Design review of a nanobody against a FeoA-like domain protein

The target was a ferrous iron transporter FeoA-like domain-containing protein from Planctomycetota: MMDRTLQSSFSTTGKSQMEKTNTKTLDKIQAGTAVRIAAIEAGRGLKNRLAAMGLLADVDIRVVRNDGAGQIIISVKSSKIILGRGMSHKVFVVEI

The starting nanobody was: QVQLQESGGGLVQAGGSLRLSCAASGRTSSTLKYGWFRQAPGKEREFVAAVRRSSGSTYNADSVKGRFTISRDNAKNTVSLQMNSLKPEDTAVYYCAAESFVPRTGELEDYWGQGTQVTVSS

Predicted complex (target, then binder):
Amino acid sequence: MMDRTLQSSFSTTGKSQMEKTNTKTLDKIQAGTAVRIAAIEAGRGLKNRLAAMGLLADVDIRVVRNDGAGQIIISVKSSKIILGRGMSHKVFVVEI
Amino acid sequence: QVQLQESGGGLVQAGGSLRLSCAASGRTSSTLKYGWFRQAPGKEREFVAAVRRSSGSTYNADSVKGRFTISRDNAKNTVSLQMNSLKPEDTAVYYCAAESFVPRTGELEDYWGQGTQVTVSS
Repeated sequence: MMDRTLQSSFSTTGKSQMEKTNTKTLDKIQAGTAVRIAAIEAGRGLKNRLAAMGLLADVDIRVVRNDGAGQIIISVKSSKIILGRGMSHKVFVVEI
Repeated sequence: QVQLQESGGGLVQAGGSLRLSCAASGRTSSTLKYGWFRQAPGKEREFVAAVRRSSGSTYNADSVKGRFTISRDNAKNTVSLQMNSLKPEDTAVYYCAAESFVPRTGELEDYWGQGTQVTVSS
């Protein structure tokens, strides 16, 4: 099935003068925002556990709740996952 | 950080088929998606197709929908474009591209190959 987000993800027409796109860590994303995971910068064990829950590079997620100081709740394919502050700081994302 | 090299271009008759290949090297584990673009003489570069490295899900431009199929093989670090039912208007230089995360800067960057010529004759 077609994934139309792929077209917009290669920003303009893929021009050679493309600017670099900054990411943010997941802990900084406001509730209600949809983001795409750019990378998970964590050790192998944690990466594997997150991947088993559907959290890996290039996956789209939505932040359901983020109070800024505690846990963050995200939605991945209709499932909700609770991430601690230390973990969400290791997840790099781009707002979509 | 990612190097891309296209191959498989050439001369083919209208109605024919051609398979392009792109070898990716370097830090390919940080690559989020691959794509193919093309540029015909006197025209701007245009998107052809893209594939997510992780899931393999794809998207094709309307002009090639149903005729071209992009795929990737993560074990071999290759990206392919199967082009069927070729038309003279498909004549162009085809470029492989990758979007990758750069840990040092926290940025997404696009990497490009040098291109391969496809010529479709009547």

The site combined the target's N-terminal stretch, including helical F10, the segment from M18 to T23, and a strand surface carrying A38, A39, F92 and V94, with acidic E41 and D58 nearby. Residues are numbered sequentially along each chain, without an antibody numbering scheme. Every structure and binding effect described here was a computational prediction, not a measurement.

The combined S30G, K33I and R52L substitutions were predicted to compromise affinity severely. The binder's S30 had made no steady contact, but K33 in CDR1 had rested against target L6, S9 and F10, and R52 in CDR2 had formed salt bridges with target D3 and D58. The variant could not be placed reliably. Losing those charge pairs was a plausible cause, though no substitution was tested separately.

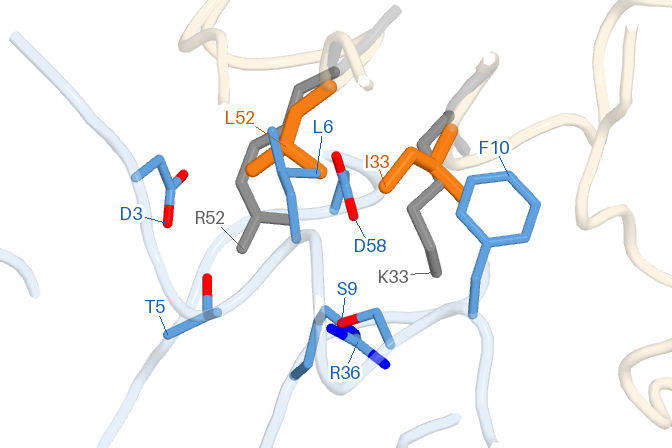
K33I and R52L are laid onto the earlier pose near target D3, L6, F10 and D58, with old side chains gray, new ones orange and target residues blue. Dashes in these pictures mark polar contacts in a single prediction; the text counts only contacts that most of the models share.

Introducing K33W alone into the starting design sharply lowered its predicted affinity. Tryptophan removed a positive charge close to target R36 and might have suited L6 and F10, yet no dependable pose emerged. The contacts did not explain why.

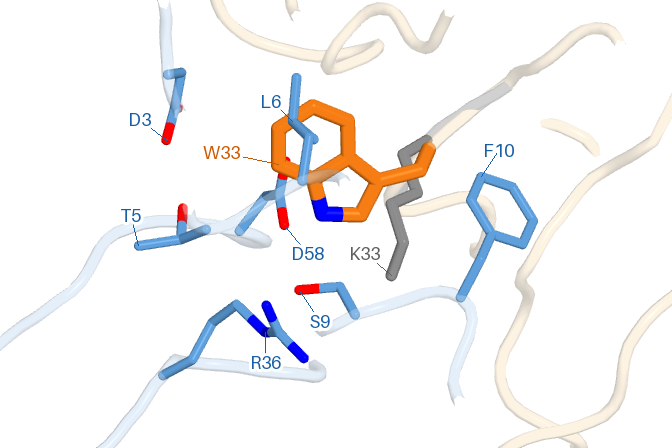
K33W is laid onto the earlier pose near target L6, S9, F10 and R36.

A variant with K33W, E99R and D110M was modelled as neither stronger nor weaker than the start, which remained the current lead. In a shifted pose, W33 lay against target L6. In CDR3, R99 exchanged the glutamate's packing on target F10 for hydrogen bonds to S8, T21 and the E19 backbone, while M110 only grazed the target. Tryptophan at 33 was thus tolerated in this company.

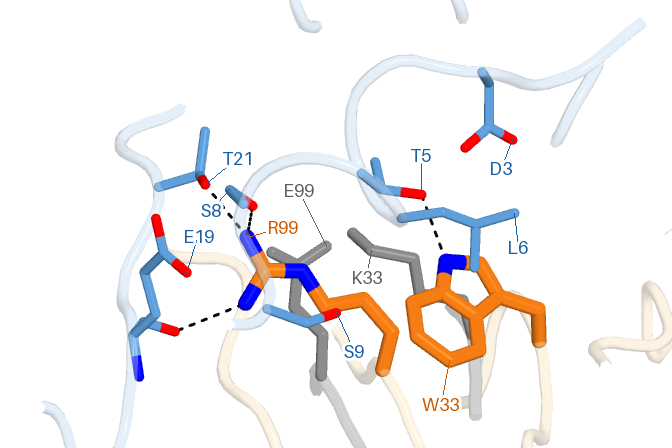
K33W and E99R are shown with target L6, S8, E19 and T21.

V51D with L108F probably made a much worse binder, by the predictions. V51 in CDR2 had only brushed target L6, whereas L108 in CDR3 had paired its backbone with target T21 and set its side chain against A38 and V94. No credible complex resulted. Either a charge at a normally inward-facing position or a bulky ring at 108 could have been responsible.

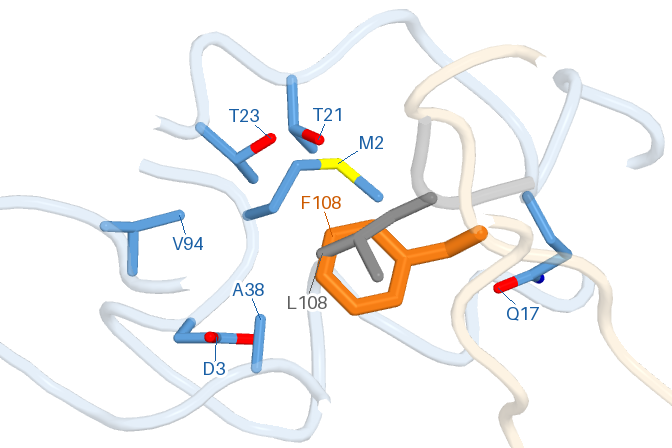
L108F is shown with target T21, T23, A38 and V94.

Together, K33W, E99R and E107T boosted predicted affinity, and this variant became the current lead. The pose shifted, with W33 against target T5 and L6 and R99 hydrogen bonding to S9 and the T5 backbone. T107 gave up the glutamate's salt bridge to target K20 but stayed against T21 and N22. Binder F47 and P103 also reached target F10 and E41, respectively. Both variants that tolerated W33 carried R99, suggesting that the two worked together, although the gain belonged to the whole set.

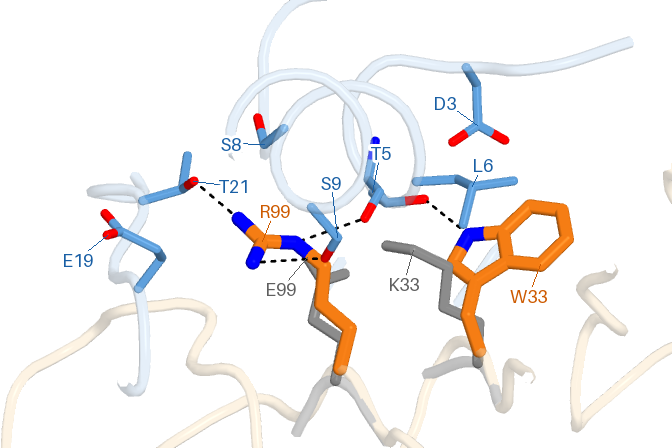
K33W and E99R are shown with target T5, L6, S8 and S9.

Introducing L108Q into the current lead greatly lowered its expected affinity. The leucine had touched target T5 and V94 while its backbone bonded to T21, and glutamine left no trustworthy pose. A polar amide probably suited this largely nonpolar spot poorly.

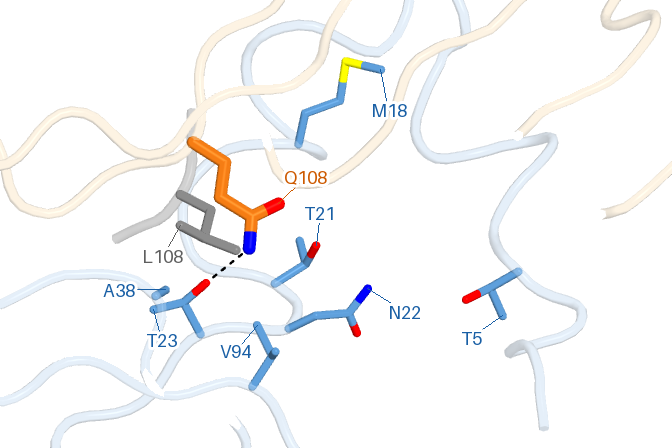
L108Q is shown with target T5, T21, A38 and V94.

The Y59D variant was the stronger binder in the model and became the current lead. In CDR2, the tyrosine had leaned on target M1 and M2, whereas the aspartate hydrogen bonded to the D3 backbone. Binder W33 also gained packing against target F10. The smaller residue may have let the target's N-terminus settle differently.

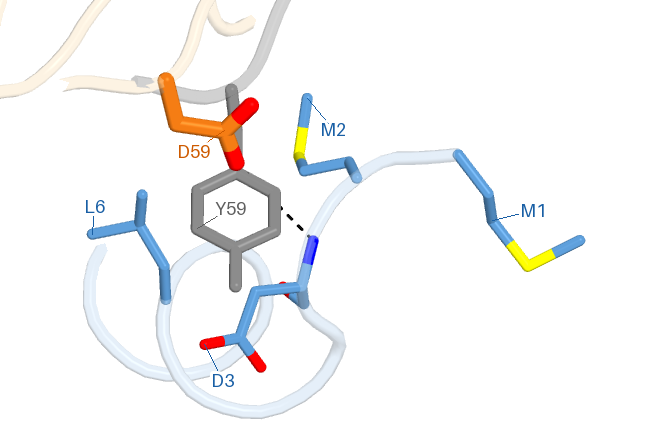
Y59D is shown with target M1, M2, D3 and L6.

For L108R, the prediction was a far worse binder. The leucine had sat against target A38 beside its backbone bond to T21, and with arginine the binding mode became uncertain. A long, charged side chain seemed no better suited there than glutamine.

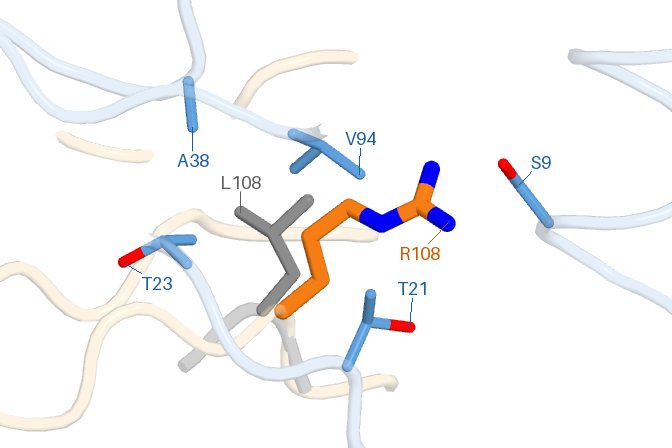
L108R is laid onto the earlier pose near target T21, A38 and V94.

The W33Q, Y34S and F101L substitutions heavily compromised computed affinity and left no reliable pose. Binder W33 had covered target L6, F10 and D58, Y34 had made no steady contact, and F101 in CDR3 had spanned T23, A39, E41 and F92. Removing these aromatic rings probably cost substantial packing, but their individual shares were unknown.

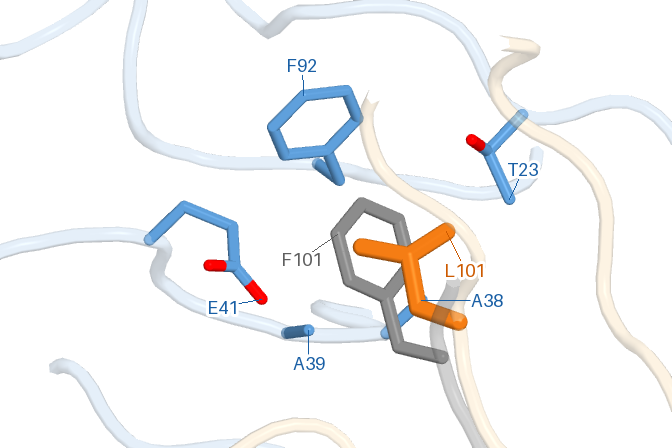
F101L is shown with target T23, A38, A39, E41 and F92.

Introducing L32K lowered predicted affinity drastically. This CDR1 leucine had rested on target A38, and the lysine variant found no convincing placement. Target D58 was nearby, but any attraction to it apparently failed to repay putting a charge against a nonpolar surface.

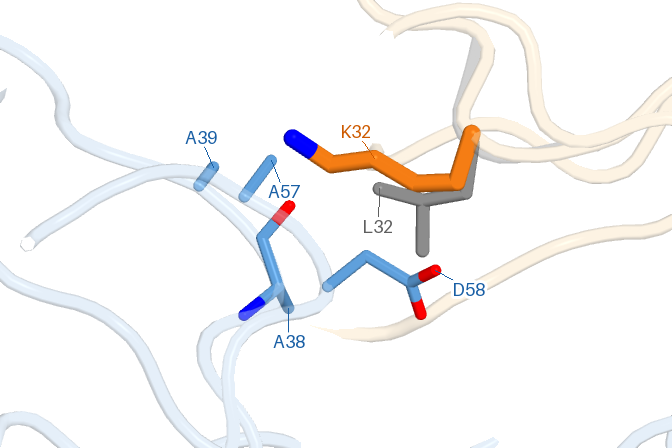
L32K is laid onto the earlier pose near target A38, A39, A57 and D58.

The variant combining L32F, R99F and T107Y was modelled as much the weaker binder, with no dependable complex. Aromatic rings replaced the leucine against target A38, the arginine that hydrogen bonded to S9, and the threonine against T21. Crowding or the loss of arginine's hydrogen bonds could each have contributed.

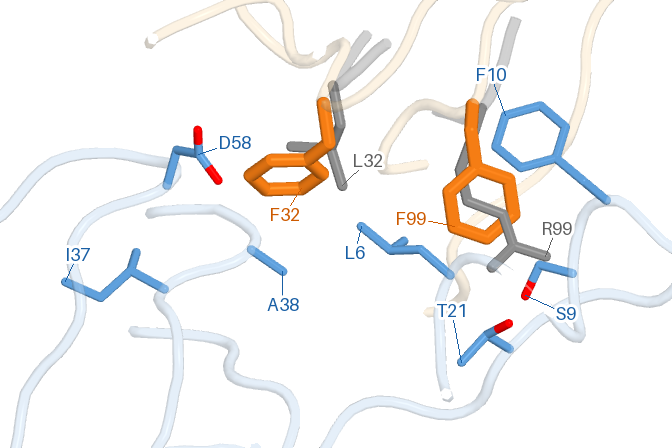
R99F and L32F are shown with target S9, F10, A38 and D58.

L108F on its own was probably a far worse binder, as computed. The leucine's backbone pairing with target T21 and its packing on A38 gave way to an unresolved pose. Since phenylalanine, glutamine and arginine had each been damaging alone, the position appeared to need leucine's size and shape as well as its nonpolar character.

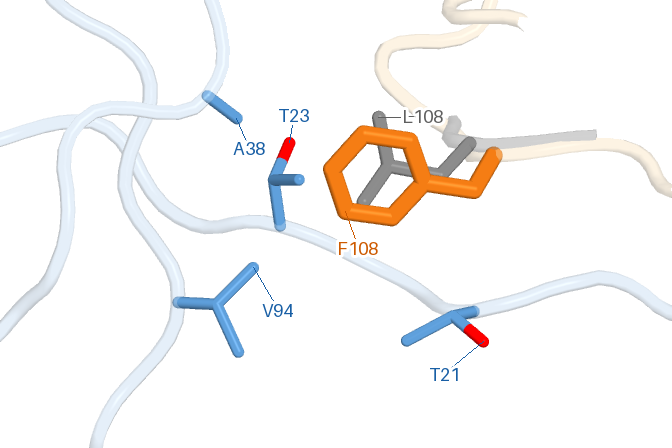
L108F is shown with target T21, T23, A38 and V94.

The D110M substitution improved predicted affinity and was carried forward. The aspartate had made a backbone hydrogen bond with target E19, while the methionine packed against F10 in a shifted pose. Binder L32 regained target A57, although R52 lost its salt bridge to D3 and R99 its side-chain bond to S9. A flexible nonpolar residue plausibly suited F10 better than an acid did. The benefit may have depended on context, since the earlier combination containing M110 had shown no gain.

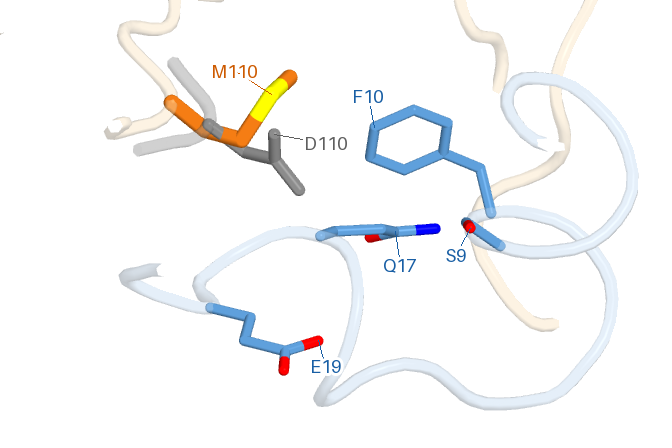
D110M is shown with target S9, F10, Q17 and E19.

Introducing P103R kept predicted affinity about level, so it was not retained. The CDR3 proline had packed against target E41, and arginine formed a salt bridge with it. The cost of desolvating the charges or loosening the loop may have offset the new pairing.

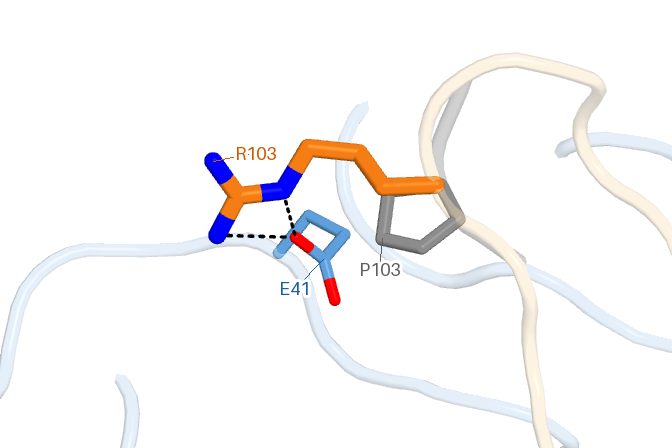
P103R is shown with target E41.

The variant carrying Y34D and V51I was predicted to be the stronger binder and took over as the current lead. Neither position touched the target steadily before or after. Elsewhere, binder S54 gained a hydrogen bond to target D58 and W112 one to E19, while L32 left A57 and R52 stopped packing against D58. The effect was presumably indirect, perhaps through loop positioning, and could not be assigned to either substitution.

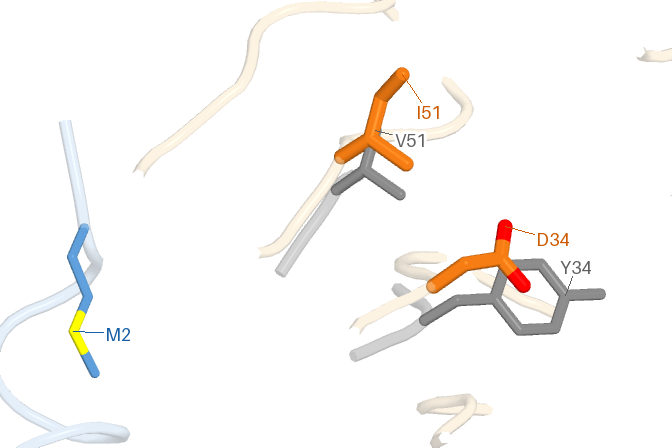
V51I and Y34D are shown with target M2.

S54D, D59E and R99K together were expected to give a much worse binder. Binder S54 had hydrogen bonded to target D58, R99 had bonded to T21 and the M18 backbone, and D59 no longer had a steady contact. No reliable pose remained. Aspartate at 54 may have repelled D58, and lysine may have been unable to reproduce arginine's spread of hydrogen bonds.

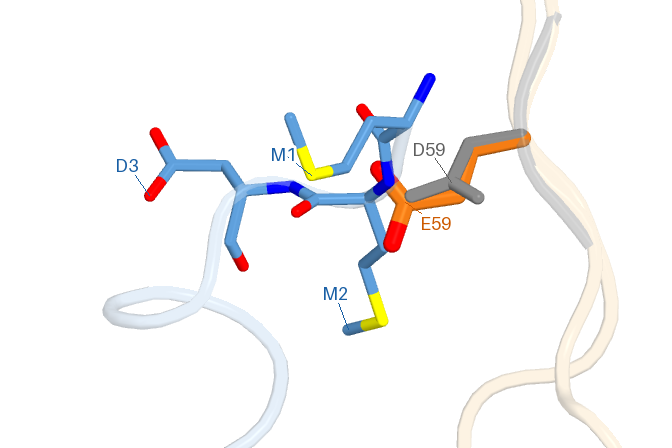
D59E is laid onto the earlier pose near target M1, M2 and D3.

The best design carried K33W, Y34D, V51I, Y59D, E99R, E107T and D110M. It was predicted to bind far better than the start, with a confidently modelled interface. Its sequence was: QVQLQESGGGLVQAGGSLRLSCAASGRTSSTLWDGWFRQAPGKEREFVAAIRRSSGSTDNADSVKGRFTISRDNAKNTVSLQMNSLKPEDTAVYYCAARSFVPRTGTLEMYWGQGTQVTVSS

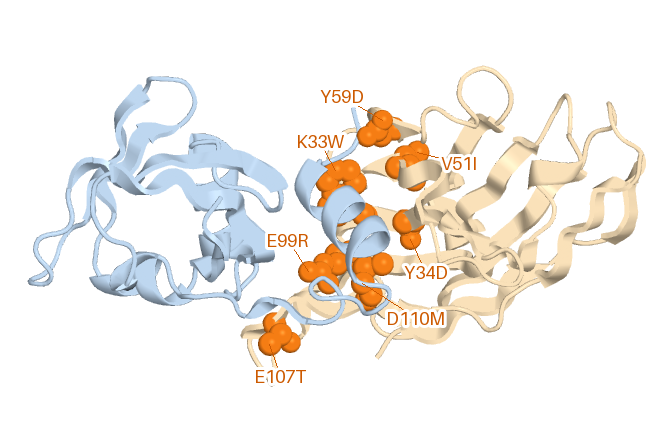
The final complex is shown with the target pale blue, the binder pale orange and the side chains that differ from the start as orange spheres.

The predictions favored a binder anchored by CDR3, with the backbones of G106, L108 and M110 paired to target T23, T21 and E19. Its side chains were leucine at 108 against target A38, an aromatic F101 over A39 and F92, methionine at 110 sharing target F10 with framework F37, and arginine at 99 bonding to T21 and the M18 backbone. Threonine sufficed at 107. Around the edge, the target's acids were met by positive or hydrogen-bonding residues, with binder R27 at E41, R52 and S54 at D58, and W112 at E19. Contacts with the target's extreme N-terminus came and went, and neither W33 nor D59 held a steady contact in the final model.

The predictions argued against polar, charged or aromatic replacements for L108, lysine at 32, and W33 without accompanying changes. With less certainty, because these came only in combinations, they also disfavored replacing R52, R99 or F101 and placing an acid at 54 beside target D58.